The target is FlhE, a flagellar protein from Yersinia. The site considered here lies mostly on its beta strands and mixes charged, polar and hydrophobic side chains.

Target sequence: MLTCLSRRVLVGLFSIGILPLNAMASGSWVADDIGITQSVRGVAISAKPLQSPVALAQDNARIVSISWRYQLMSAAPDGLQVKLCTPTRCMPLEGGSGLSRGLAGEAAATQLTFIYFIAGKGRVNPPLQVINHQVIVNYR

Starting nanobody (VHH): EVQLVESGGGLVQPGRSLTLSCAASGFTFSISIMGWYRQAPGKQRELVAAIKDSGTLYADSVKGRFTISRDNAKNSIYLQMNSLRPEDTALYYCAAFINVDGTLYWGQGTQVTVSS

Predicted complex (target, then binder):
Amino acid sequence: MLTCLSRRVLVGLFSIGILPLNAMASGSWVADDIGITQSVRGVAISAKPLQSPVALAQDNARIVSISWRYQLMSAAPDGLQVKLCTPTRCMPLEGGSGLSRGLAGEAAATQLTFIYFIAGKGRVNPPLQVINHQVIVNYR
Amino acid sequence: EVQLVESGGGLVQPGRSLTLSCAASGFTFSISIMGWYRQAPGKQRELVAAIKDSGTLYADSVKGRFTISRDNAKNSIYLQMNSLRPEDTALYYCAAFINVDGTLYWGQGTQVTVSS
């Protein structure tokens, strides 16, 4: 019955070996702005880019995730499509708020642009008016 | 505590002008999006104008007639209302978007009545 003692020692040693998981510091930045007005379908409109209000300590920091929100003056028009873009790629946004890893690995100091598009032709009544849009960029 | 105090409402004749003021306290004013909303009897509250830094947004019904402005030194926003019409009659509210949680804060409102 000497085999039971070796199992306890083995389990204890493996538990101690997990300690290095907190090696990296993480950070975040927040930016928001007044959005856009769009009265026609079929024409994409880019808002003013958002960027960190403060310089990041590390030039090589990378996006882990983005929490985003946009608020509309009225109900969303049918066919509204919203994207959040770096200079290199875009991710689609589902609904008025969320958390996404769709831009993970992009430079954390990047500019982020909300792009609004309403599918179809003709006018939108009432116009799409974006009162506010915001990003919280989590990075490491 | 967040406080928004509107003033400057009143009774005016059509075609005249009025300036609304809102004094703000209890949050970092200079980085917040601020706005004016209005609610006419039997209607939903609607955005009139919003401001952040030098960027502005206006409802189509007031473009060219109303101007929102901000004075960070006085923690105040203003609404200059020109060429007033009877349909501008409403209770006007100051509002603040106090960031991270997206909470919208309201003042008590100031009444504007445009009538002969």

Structures and outcomes are all computed rather than measured, with a model's score of the interface standing in for binding. Each variant changes the incumbent, the best binder so far. Residues are numbered sequentially along each chain, not by an antibody scheme.

## Variant 1

Problem: What do A50M and A59T, both in the binder's CDR2, do to the starting design?

Solution: The variant is inferior by the score, and the start remains the incumbent. Neither design can be placed reliably on FlhE, so contacts cannot explain the result.

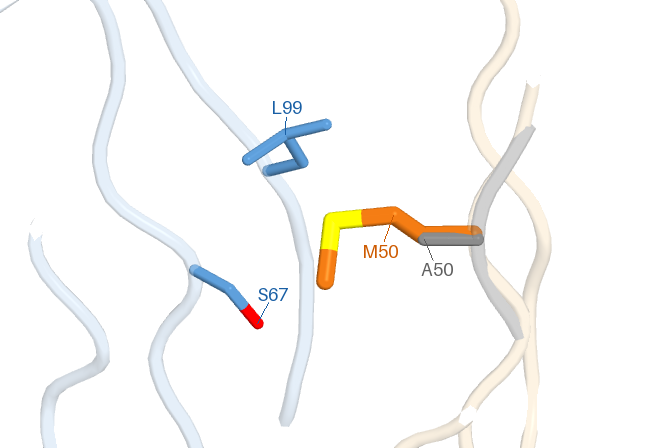
A50M near target S67 and L99, with the old binder laid onto the new pose, the old side chain gray, the new one orange and target residues blue. The close-ups each come from a single predicted structure, whose polar contacts are dashed; the text goes by what most predictions agree on, which may be fewer bonds.

## Variant 2

Problem: How does the binder fare with F97Y and G102Q in CDR3?

Solution: It is superior by the score and becomes the incumbent. A credible pose appears where there was none. Binder Y97 hydrogen-bonds to target Q71 and rests against Q71, I131 and N132, while binder Q102 lies along target R69 and hydrogen-bonds to it. Both changes add polar groups that plausibly suit this largely polar patch, but neither can be credited alone.

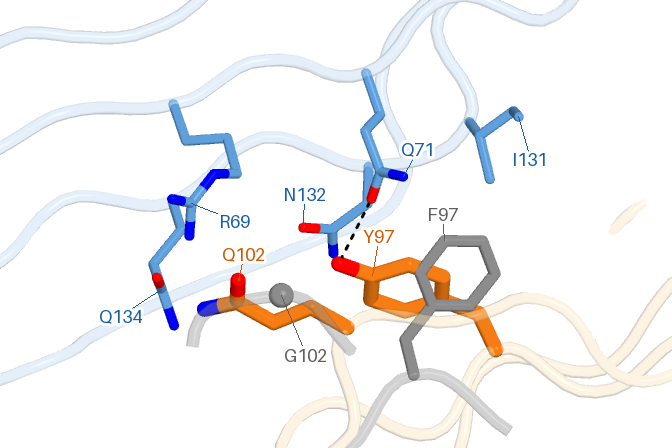
F97Y and G102Q with target R69, Q71, I131, N132 and Q134.

## Variant 3

Problem: What happens when Q102D puts an acid in CDR3?

Solution: By the score it is inferior, so Q102 stays. The glutamine touches and hydrogen-bonds to target R69, whereas the aspartate variant has no dependable pose. A charge complementary to arginine is apparently not enough, perhaps because the side chain is shorter.

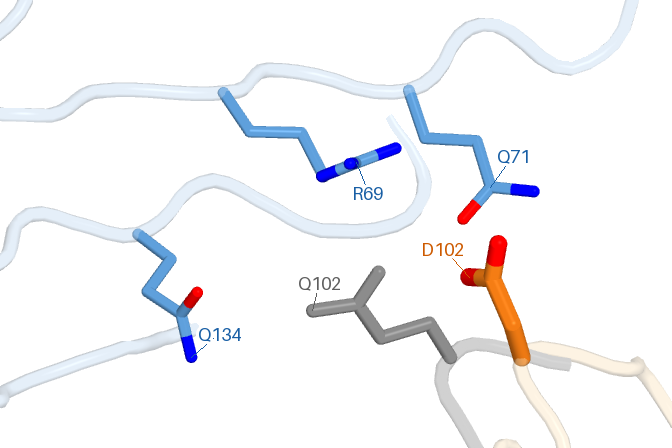
Q102D with target R69, Q71 and Q134.

## Variant 4

Problem: What comes of G55N, which gives a CDR2 glycine an amide side chain?

Solution: This variant is far superior by the score and takes over as incumbent. G55 only grazes target I34, but N55 hydrogen-bonds to target D33 and fits against I34 and K48. Binder K52 shifts from target I34 to D33, binder I33 leaves target N132, and binder Y97 loses its bond to target Q71. The new hold around D33 seems to outweigh those losses.

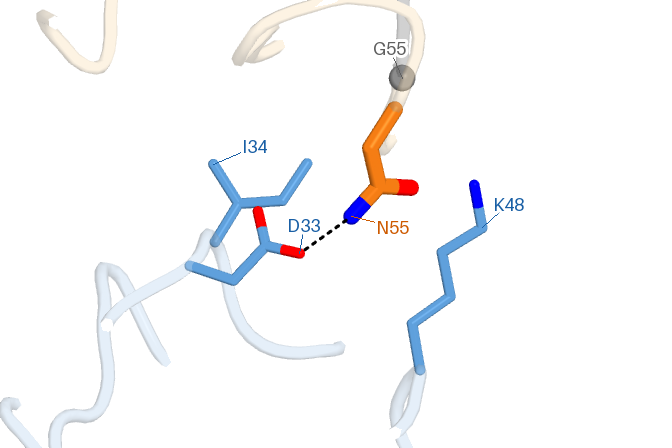
G55N with target D33, I34 and K48.

## Variant 5

Problem: How do L57F in CDR2 and Y97L in CDR3 perform together?

Solution: The pair is far inferior by the score and is dropped. In the incumbent, L57 sits against target I36 and T37, and Y97 against target N132; the variant's placement is uncertain. The ring may crowd position 57, or leucine may suit a polar neighbor poorly, but the effects cannot be separated.

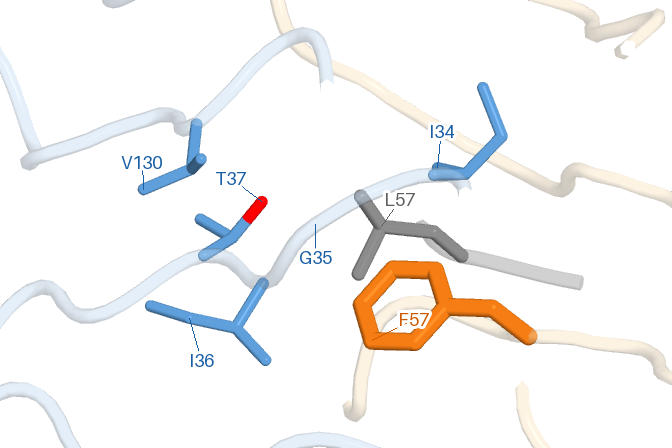
L57F with target I34, G35, I36, T37 and V130.

## Variant 6

Problem: What follows from N55W in CDR2 with N99Q in CDR3?

Solution: The result is far inferior by the score, and both asparagines stay. Binder N55 hydrogen-bonds to target D33, and binder N99 to target D32 and Q134. With both enlarged, no convincing pose remains. These bonds may depend on short amides, though either change could be responsible.

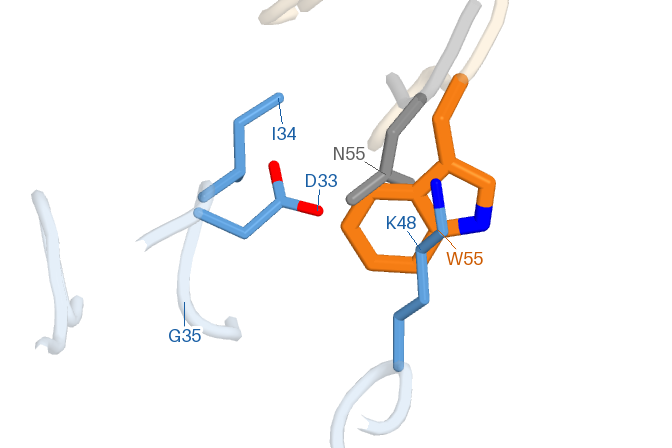
N55W with target D33, I34, G35 and K48.

## Variant 7

Problem: How does CDR3 respond to Q102P?

Solution: Proline is inferior by the score and is not kept. Q102 leans on target R69, while P102 merely brushes R69 and Q71, and binder N99 loses its hydrogen bond to target Q134. The compact, rigid ring probably shortens the reach and may disturb the loop.

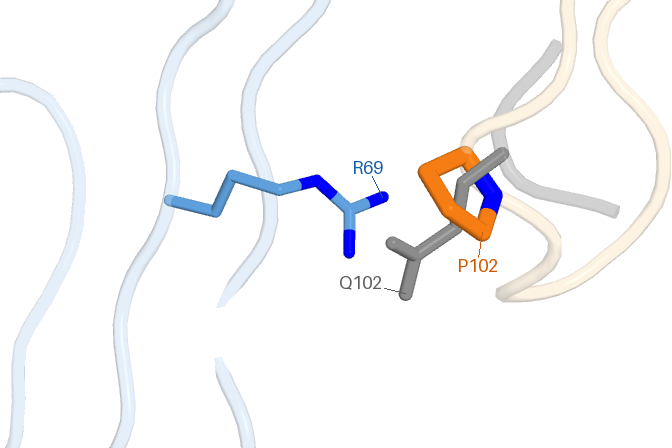
Q102P with target R69.

## Variant 8

Problem: What does K52E, a charge reversal in CDR2, do?

Solution: It makes the design far inferior by the score, so lysine stays. K52 contacts target D32 and D33, forming a salt bridge with D32, and the glutamate variant cannot be positioned with confidence. Repulsion from the two aspartates is the likely cause.

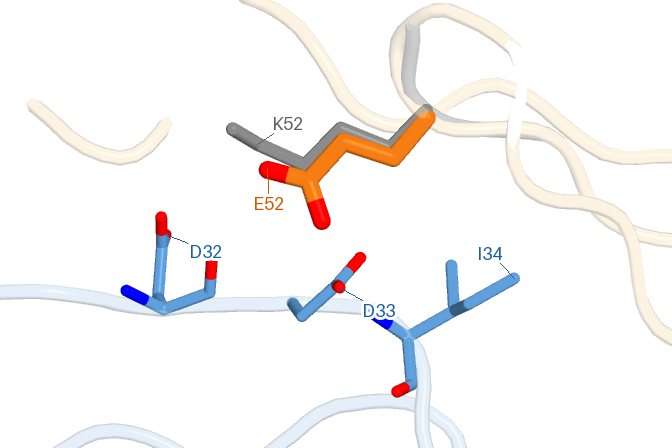
K52E with target D32, D33 and I34, the variant laid onto the earlier design's pose.

## Variant 9

Problem: What about two arginines, K52R in CDR2 and Y97R in CDR3?

Solution: By the score this variant is far inferior, and the incumbent stands. R52 keeps the salt bridge to target D32 and bonds to its backbone, but lacks lysine's close fit against D32 and D33. R97 still meets target N132 and adds a hydrogen bond to Q71.

Elsewhere, binder A50 gains contact with target I34, and binder Q102 bonds to target N132. However, binder N99 loses its bonds to target D32 and Q134, and binder L104 parts from target I131. The arginines may make their contacts at the expense of more valuable ones, though neither is tested alone.

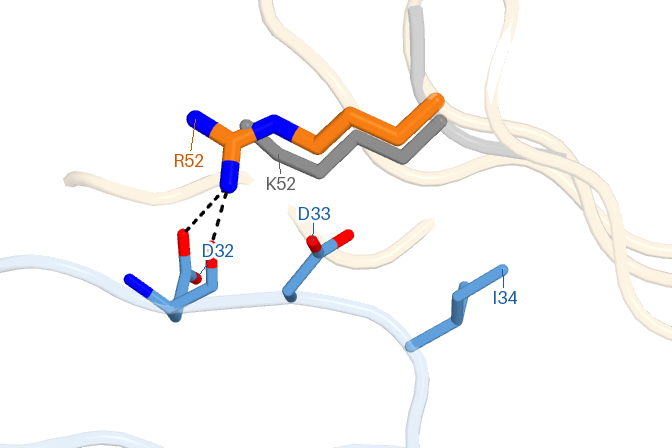
K52R with target D32, D33 and I34.

## Variant 10

Problem: What is the effect of L57Q, which makes a CDR2 side chain polar?

Solution: Superior by the score, this is the new incumbent. L57 lies against target I36 and T37. Q57 keeps the I36 contact and hydrogen-bonds to the target backbone at T37 and V130. Its amide presumably helps by engaging main-chain groups to which leucine's side chain cannot bond.

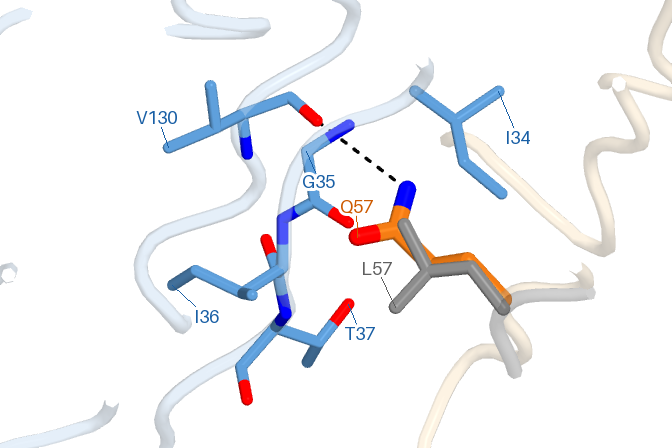
L57Q with target I34, G35, I36, T37 and V130.

## Variant 11

Problem: With Q57 in place, what does N55G in CDR2 do?

Solution: The return to glycine is far inferior by the score, so N55 remains. The bond to target D33 and the contact with K48 vanish, leaving a faint touch on I34. Binder I33 and K52 also leave target D33. Binder L47 trades its backbone hydrogen bond to target Q129 for simple contact, and binder W106 reaches target M73. N55 appears to steady its neighbors as well as making contacts itself.

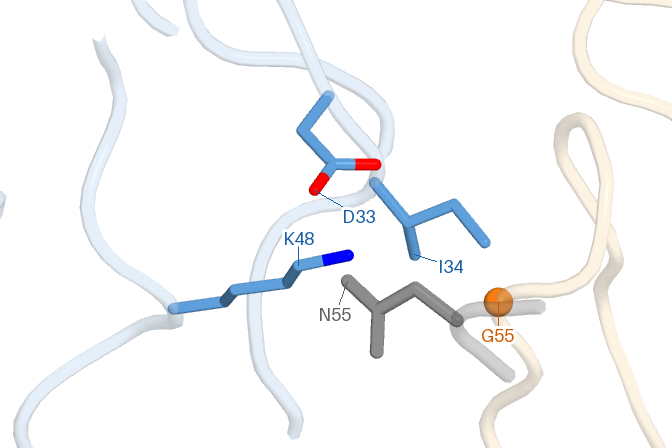
N55G with target D33, I34 and K48.

## Variant 12

Problem: How does Q102D in CDR3 fare now that the binder carries N55 and Q57?

Solution: It is again inferior by the score, and glutamine is retained. This time D102 forms a salt bridge with target R69, replacing Q102's hydrogen bond and close packing. Lying against this arginine may matter more than pairing with its charge.

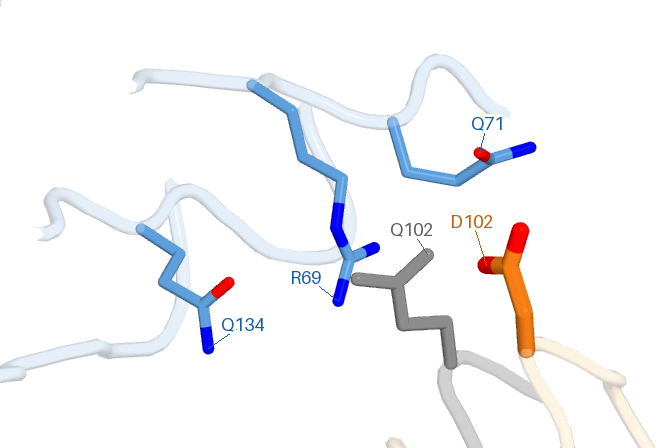
Q102D with target R69, Q71 and Q134.

## Variant 13

Problem: What happens when Y58L removes an aromatic ring from CDR2?

Solution: The variant is about level by the score, and the incumbent keeps Y58. Tyrosine and leucine each only skim target T37, which suggests that this side chain contributes little to the interface.

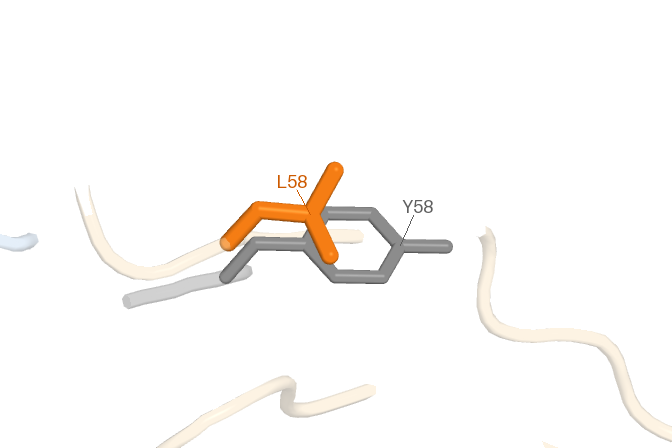
Y58L, with no target residue close enough to be drawn.

## Variant 14

Problem: How does I33E in the binder's CDR1 turn out?

Solution: It is far inferior by the score and is discarded. Binder I33 nestles against target D33 and I34, while the glutamate variant has no trustworthy pose. A carboxylate probably fits badly beside both an acid and a hydrophobic side chain.

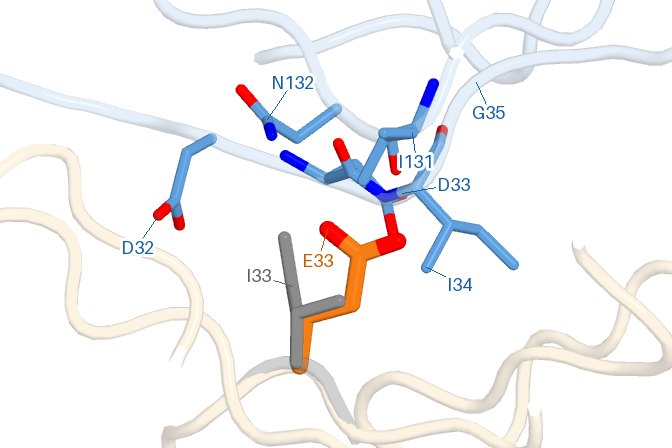
Binder I33E with target D32, D33, I34, G35, I131 and N132, the variant laid onto the earlier design's pose.

## Variant 15

Problem: What do Y97S and Q102W do together in CDR3?

Solution: The score is essentially unchanged, and the incumbent stays. Binder S97 hydrogen-bonds to target N132, which tyrosine rests against. W102 keeps contact with target R69 without glutamine's hydrogen bond, and binder N99 loses its bond to target D32. Both changes may be tolerated, or one may offset the other.

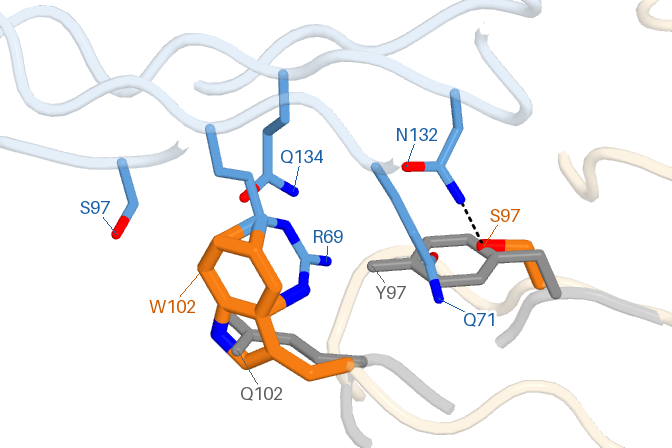
Binder Q102W and Y97S with target R69, Q71, S97, N132 and Q134.

## What FlhE wants from a binder

The best design is variant 10, carrying G55N, L57Q, F97Y and G102Q. It is far superior to the start by the score, and its predicted interface is moderately confident.

Final sequence: EVQLVESGGGLVQPGRSLTLSCAASGFTFSISIMGWYRQAPGKQRELVAAIKDSNTQYADSVKGRFTISRDNAKNSIYLQMNSLRPEDTALYYCAAYINVDQTLYWGQGTQVTVSS

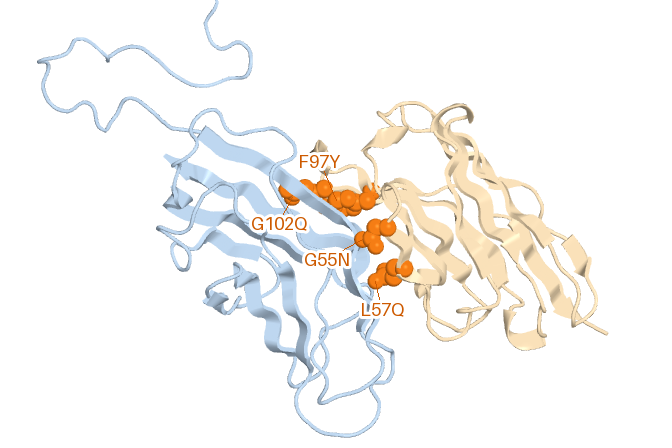
The final complex, with the target pale blue, the binder pale orange and side chains that differ from the start as orange spheres.

The predictions favor a binder that holds the target strand from D32 to T37 with CDR1 and CDR2. That means a lysine at binder position 52 for target D32, an asparagine at 55 for target D33, a hydrophobic isoleucine at 33 against target D33 and I34, and a glutamine at 57 to reach the target backbone.

In CDR3, they favor a side chain at 102 long enough to lie against target R69. Binder Y97 meets target N132, though serine there does about as well when paired with W102. Binder N99 bridges target D32 and Q134, but is never changed alone. Other modelled contacts are untested, including binder L104 with target I131, and framework Y37 and R45 with target M73, L47 with target Q129 and D60 with target S39.

The predictions disfavor acids at binder positions 33, 52 and 102, glycine at 55 and proline at 102. Bulkier residues at 52, 55, 57 and 99, and leucine or arginine at 97, are also suspect, although that evidence comes only from paired changes.